The target is TDP-fucosamine acetyltransferase from Chlorobiaceae.

Target sequence: MLLASSFAGIKTGIKHIMHIRQATITDIPFCTELLAELFRQEKEFMPRRDLQETGLEMIINNPGTGTVLVAEPRQGDLAGMLVLLYTVSTALGGKAMLLEDMVVAPAWRRQGVGSALVSHACRYAAQNGFKRITLLTDPDNAAAHHLYERHGFRSSGMKVFRNIVAPEG

Starting minibinder: MSYEEFVKTLSKEELEKLFDSVEKVAKRNNEFFANLAKRLEKEGASEEVVNEAKQMGLDRAKIYQERLRAIKKELAAR

Computed backbone of the complex, before any changes:
Amino acid sequence: MLLASSFAGIKTGIKHIMHIRQATITDIPFCTELLAELFRQEKEFMPRRDLQETGLEMIINNPGTGTVLVAEPRQGDLAGMLVLLYTVSTALGGKAMLLEDMVVAPAWRRQGVGSALVSHACRYAAQNGFKRITLLTDPDNAAAHHLYERHGFRSSGMKVFRNIVAPEG
Amino acid sequence: MSYEEFVKTLSKEELEKLFDSVEKVAKRNNEFFANLAKRLEKEGASEEVVNEAKQMGLDRAKIYQERLRAIKKELAAR
Repeated sequence: MLLASSFAGIKTGIKHIMHIRQATITDIPFCTELLAELFRQEKEFMPRRDLQETGLEMIINNPGTGTVLVAEPRQGDLAGMLVLLYTVSTALGGKAMLLEDMVVAPAWRRQGVGSALVSHACRYAAQNGFKRITLLTDPDNAAAHHLYERHGFRSSGMKVFRNIVAPEG
Repeated sequence: MSYEEFVKTLSKEELEKLFDSVEKVAKRNNEFFANLAKRLEKEGASEEVVNEAKQMGLDRAKIYQERLRAIKKELAAR
């Protein structure tokens, strides 16, 4: 119909309206396959779908811990996702969050999905009183850096250290 | 745009990759919901709750099977 096709003279623009929403349990299988694509890039790791499913279930079933956002171009089809994990900042005296596990399905890359997801996350944070969003990204990914900078993120000089905690026993 | 119309906009290479992607998601869906139902039974959930979990998996599997059929039909037509 004319309204559905009325974007006048679009020559190079994105034509998809991307619906961003919170994930439910029914999204876990699709999200798990998206995460498998993300983690396949790690040379020393094989994707552990059971671990991804467990982690997603923990977040989705416990909304005080975080939320999973998905980009849904069609019912039951996901173009991408990201994870928001909630923290507290004593420096800011309030709620903050980590943005993790951003992945866009290969078929949907360079169509604005990442931007839509990040924009929604920032809006969600502002609307719900979160004072900061922190993310970690590969230093060599200039496209991702530009994306985040357009959404108000600034590079930090802090270095990240991790301890992989071994179970006792 | 219907899914059948959408698949007509894709190249053969894109269709093959899409088929593989949908097939993987369908497999993961079936495994996840079967395991969820089994865990709920083990935890003592009612028959109604267990059946609801199974139905969630079946409803979504139907979508994926319809999509696999649509992709196969388009590939066969080329």

All structures and binding effects here are computed predictions, not measurements.

## Step 1: F33M

F33M replaces a binder phenylalanine that rests against the target's I25, T26 and P29. The prediction is that it weakens binding, so the starting design remains the incumbent, the best so far.

Methionine reaches only T26, and the binder's R28 loses its salt bridge to target E33. A flexible chain probably covers this patch less well than a flat ring.

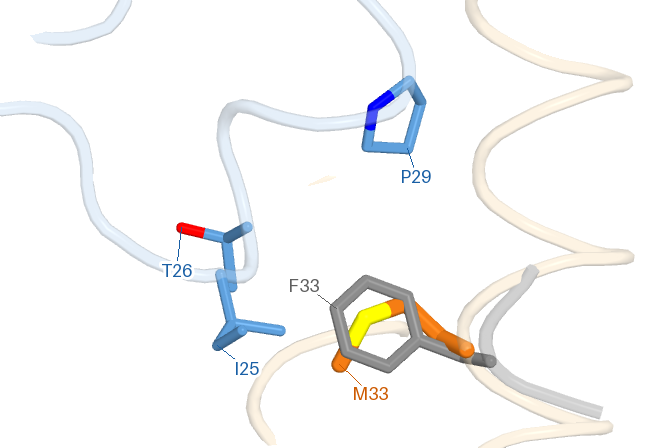
F33M beside target I25, T26 and P29, with the old side chain gray, the new one orange and target residues blue. Only one of the repeated predictions is pictured each time, with dashes for its possible hydrogen bonds; only those that persist from model to model count as bonds in the text.

## Step 2: R67K

In binder helix 3, R67 hydrogen-bonds to the backbone of target Q75 and G76, close to the target's similarly charged R74. As a result of R67K, predicted affinity rises, and the substitution is carried forward.

The binder shifts. Lysine keeps the Q75 bond, lies against G76 and forms a salt bridge with target D77. Trading a likely repulsion for an attraction could explain the gain.

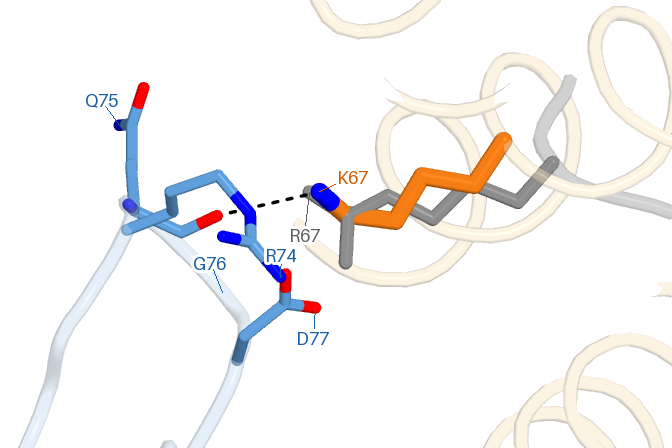
R67K with target R74, Q75, G76 and D77.

## Step 3: F32Q

F32, in binder helix 2, nestles among the target's I25, I28, P29 and E53. In the F32Q variant, modelled recognition of the target is far poorer than in the incumbent, so F32 stays.

No reliable bound arrangement emerges. A polar amide is presumably a poor replacement for a ring on this largely hydrophobic surface.

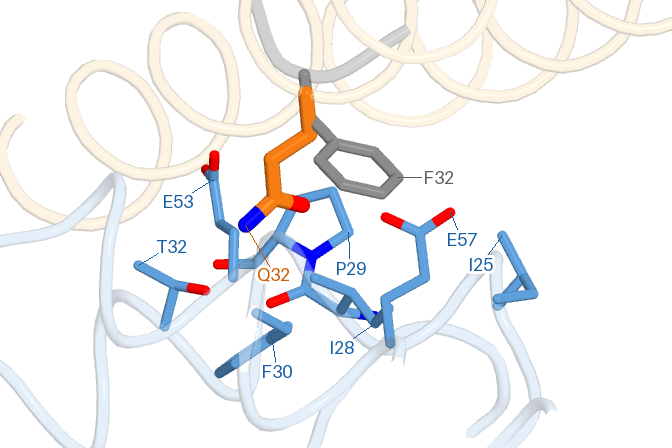
F32Q laid onto the earlier design's pose, with target I25, I28, P29, F30, T32, E53 and E57.

## Step 4: V25L

V25L enlarges a helix 2 side chain that touches target F30 and E33. It sharply weakens predicted affinity and is dropped.

Leucine adds contact with target P29, but the binder moves, and its R28 loses both P29 and the salt bridge to target E53. There may be too little room for the extra carbon.

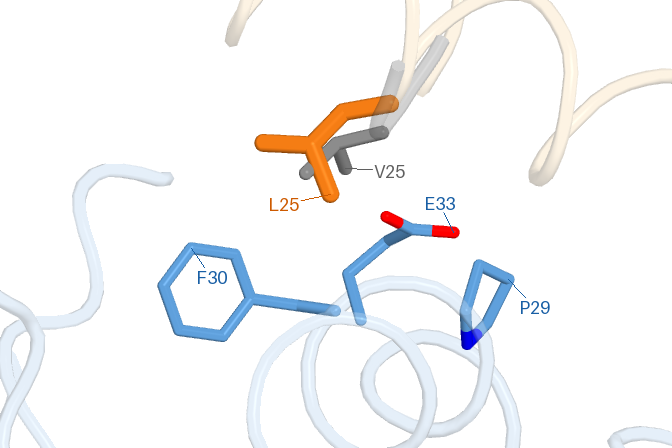
V25L against target P29, F30 and E33.

## Step 5: N29Y+R39N

In binder helix 2, N29 sits against target P29, while R39 forms a salt bridge with target E57. In the presence of N29Y+R39N, computed binding appears greatly diminished, and the incumbent stands.

The variant cannot be placed on the target with confidence. Tyrosine's bulk, the loss of arginine's charge or both could be responsible.

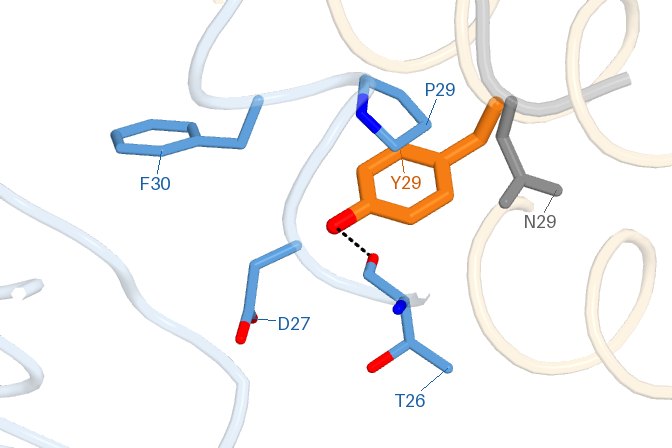
N29Y near target T26, D27, P29 and F30.

## Step 6: K67L

K67L replaces the binder lysine that engages target Q75, G76 and D77. In this model, it appears to leave the binder much worse at binding, so K67 is retained.

Leucine finds no lasting contact. Its side chain can neither donate a hydrogen bond nor pair with D77, which suggests that this target loop needs a polar, positive partner.

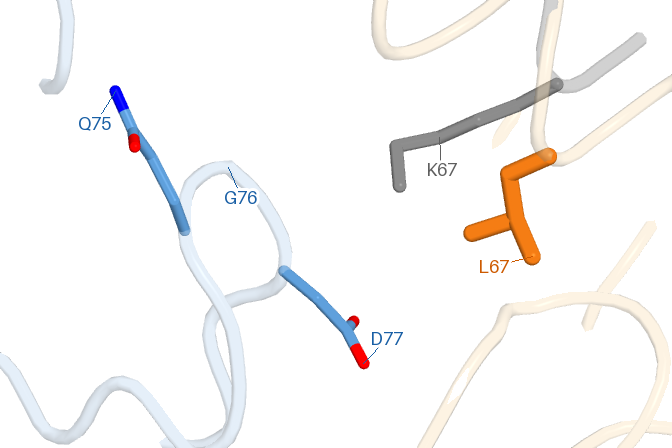
K67L beside target Q75, G76 and D77.

## Step 7: N29L

N29L swaps the binder asparagine on target P29 for a hydrophobic residue of similar shape. The expectation from the model is much weaker binding, and the substitution is discarded.

The bound structure is too uncertain to show why. The position may depend on asparagine's polarity or its slightly smaller size.

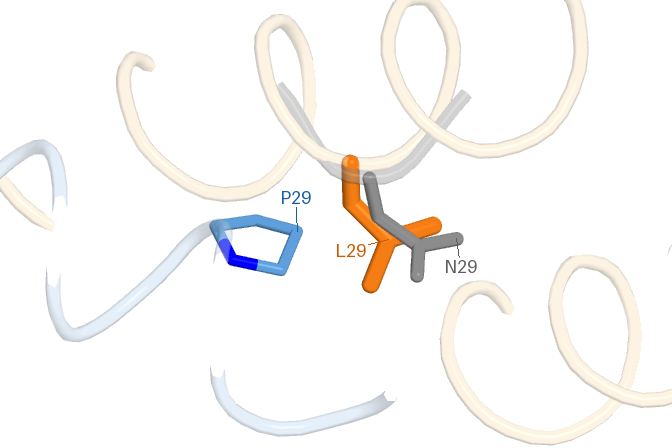
N29L next to target P29.

## Step 8: S21L

S21, in binder helix 2, has no consistent contact with the target. As a result of S21L, predicted affinity is gained, and this variant becomes the incumbent.

Leucine reaches target F30. The binder also repositions, bringing Y3 of helix 1 onto target R74, and F6 onto target H16 and W108. The benefit likely comes from covering an aromatic surface that serine could not reach, perhaps helped by the wider footprint.

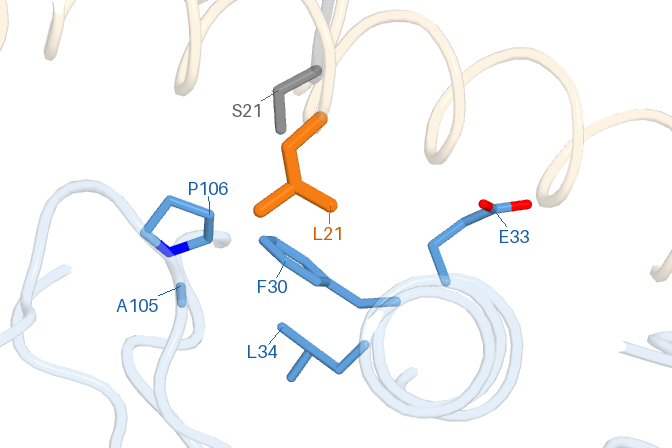
S21L among target F30, E33, L34, A105 and P106.

## Step 9: V25I

V25I adds a carbon to the binder valine on target F30 and E33, while keeping its branch near the backbone. In the V25I variant, predicted recognition is poorer than in the incumbent, which stays.

Isoleucine picks up target P29, but the binder's Y3 and F6 leave target R74, and its K17 leaves target P106. As with leucine, extra volume here seems to disturb contacts elsewhere.

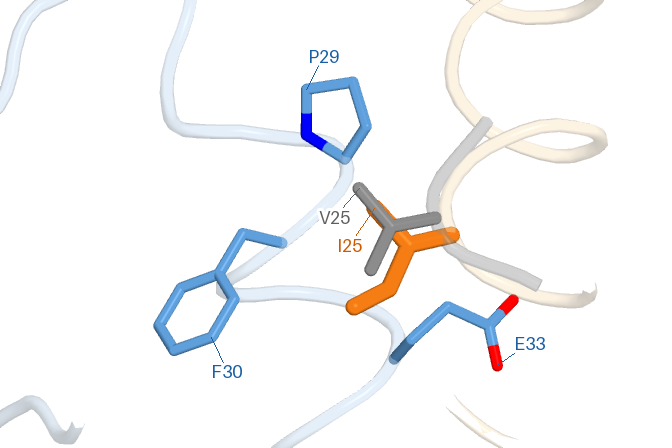
V25I against target P29, F30 and E33.

## Step 10: Y3W+R39E

Y3W+R39E enlarges the binder ring on target R74 and reverses the charge paired with target E57. The pair greatly weakens computed affinity, and neither substitution is kept.

W3 lies on target D77 instead, E39 has no stable partner, and the binder's L21 comes off target F30. An acid near E57 is plausibly unfavorable, though its effect cannot be separated from the tryptophan's.

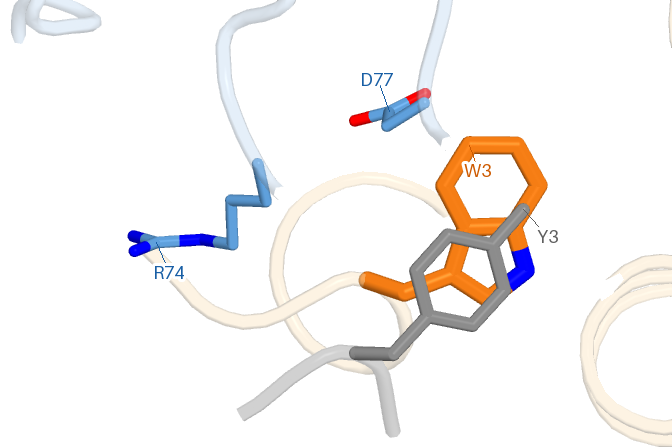
Y3W with target R74 and D77.

## Step 11: L21W+R28H

The binder's L21 touches target F30. Its R28 lies along target P29, T32 and R49 and forms salt bridges with E33 and E53. In the presence of L21W+R28H, modelled binding appears much diminished, so the incumbent holds.

Tryptophan spreads over target F30, E33, L34 and E37, while histidine makes hydrogen bonds in place of the salt bridges. Lost charge pairing may outweigh the added packing, or tryptophan may simply be too large.

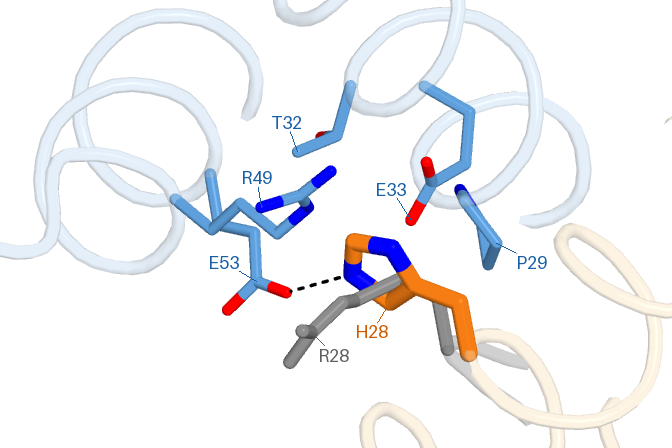
R28H among target P29, T32, E33, R49 and E53.

## Step 12: L18D+V25T

In binder helix 2, L18 touches target A107, and V25 touches target F30 and E33. In this model, L18D+V25T appears to leave the binder better at binding, and both substitutions are carried forward.

D18 stays on A107, while T25 meets target P29 and F30. The binder's F6 and L10 gain A107 and its L21 gains target L34, although F6 leaves target H16 and R74, and F32 leaves target I25. Threonine's valine-like size may suit a tight space, but neither substitution can be credited alone.

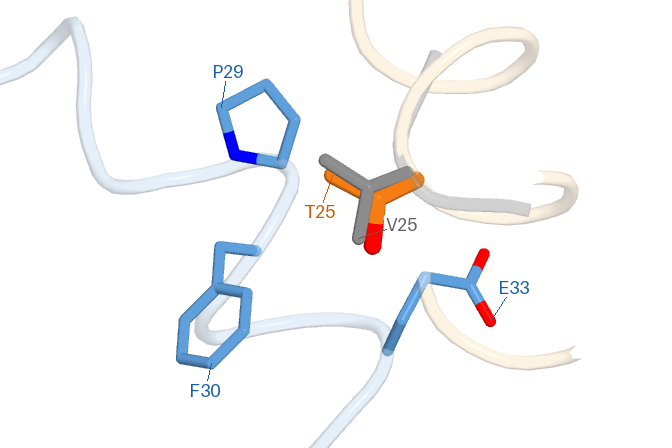
V25T against target P29, F30 and E33.

## Step 13: M1D

M1D changes the binder's first residue, which only grazes target R74. The model's estimate is that binding is about unchanged, so the incumbent remains.

D1 makes a backbone hydrogen bond to R74. A bond at a probably mobile chain end may be worth little.

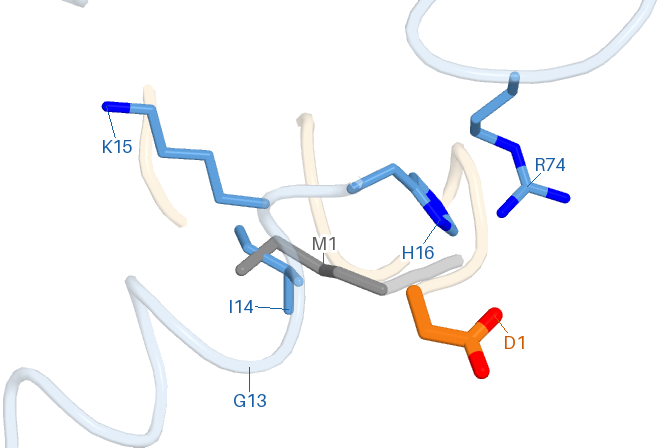
M1D near target G13, I14, K15, H16 and R74.

## Step 14: I63V

I63, in binder helix 3, rests on target G76. As a result of I63V, predicted affinity is neither clearly gained nor lost, and I63 is kept.

The shorter valine just brushes target G76 and D77, suggesting that this packing contributes little.

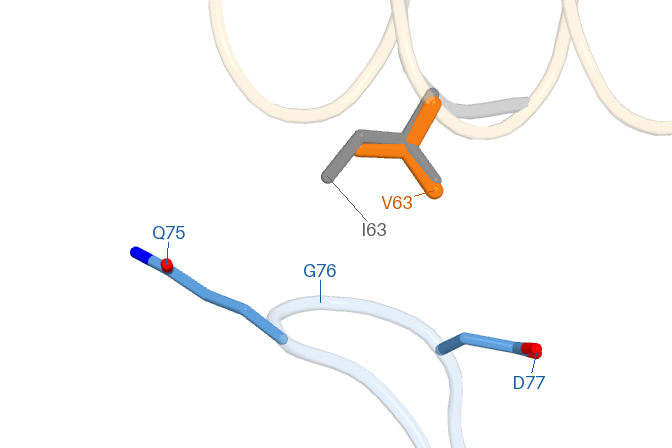
I63V beside target Q75, G76 and D77.

## Step 15: M56F+R60L

In binder helix 3, M56 covers target I25 and T26. R60 hydrogen-bonds to T26 and pairs with target D27, though it sits near the target's positive R21. In the M56F+R60L variant, computed recognition is far poorer than in the incumbent, and the pair is rejected.

Both new side chains touch only T26, and the binder's L21 loses target F30. Removing arginine's polar network is a likely cause, but phenylalanine may share the blame.

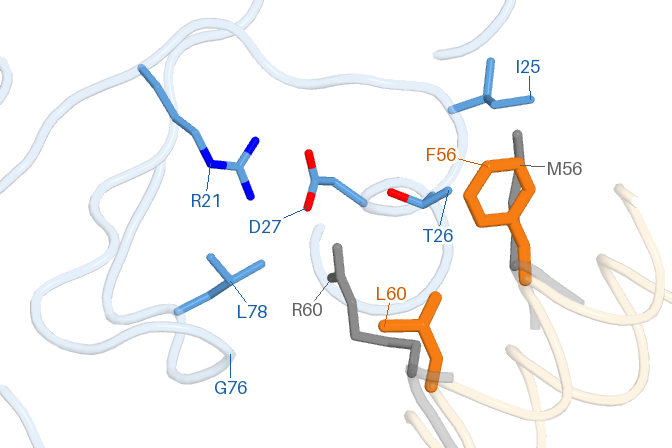
M56F+R60L with target R21, I25, T26, D27, G76 and L78.

## Step 16: Y64E

Y64E replaces a helix 3 tyrosine that only skims target T26 and F30. It weakens predicted affinity, so Y64 stays.

Glutamate makes no persistent contact. The binder's R60 trades its bond to the backbone of target T26 for one to G76, and its L21 loses target L34. Tyrosine may help indirectly by positioning other interface residues.

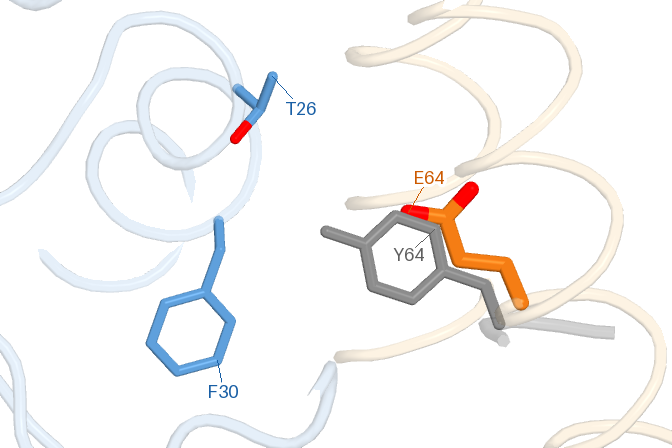
Y64E near target T26 and F30.

## Step 17: N29F

N29F puts an aromatic ring where the binder's asparagine meets target P29. In its presence, modelled binding appears severely diminished, and N29 is retained.

Phenylalanine still touches P29, but the binder's L21, T25 and R28 lose target F30, P29 and T32, respectively. Together with the leucine and tyrosine variants, this suggests that larger, more hydrophobic residues here keep helix 2 from seating well.

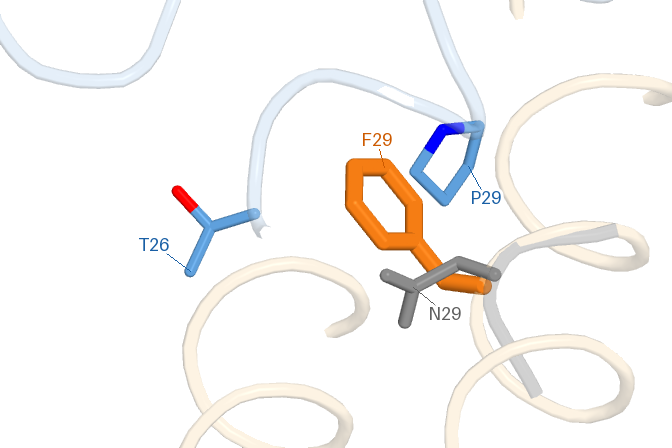
N29F beside target T26 and P29.

## What the target favors

The best design is the incumbent from step 12, carrying L18D+S21L+V25T+R67K. It is predicted to bind far better than the start, and its interface is modelled with confidence.

Final sequence: MSYEEFVKTLSKEELEKDFDLVEKTAKRNNEFFANLAKRLEKEGASEEVVNEAKQMGLDRAKIYQEKLRAIKKELAAR

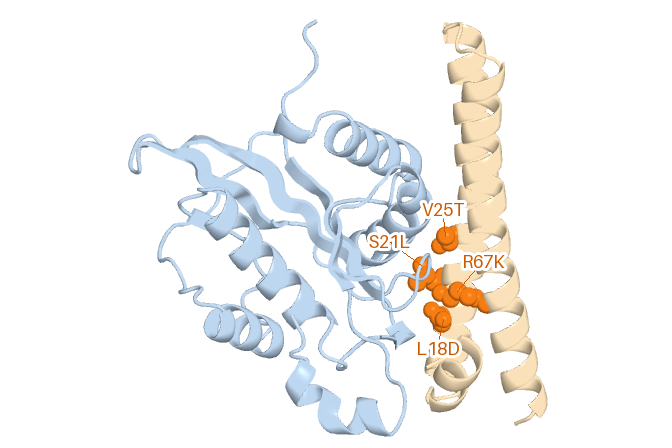
The final complex, with the target pale blue, the binder pale orange and side chains that differ from the start as orange spheres.

The predictions favor a binder whose helix 2 fits closely against the target helix around P29 and F30. That means phenylalanine at binder positions 32 and 33, leucine at 21, and compact residues between them: asparagine at 29 and a valine-sized residue at 25, where threonine does best when accompanied by D18.

Around this core, they favor positive binder side chains facing target acids: R28 with E33 and E53, R39 with E57, R60 with D27, and K67 with D77. The evidence is cleanest at 67, where lysine beats both arginine and leucine, since the other three change only in paired substitutions.

By the same predictions, avoid extra bulk at binder positions 25 and 29, a polar replacement for F32, an acid in place of Y64, and the loss of those salt bridges. Positions 1 and 63 seem more forgiving.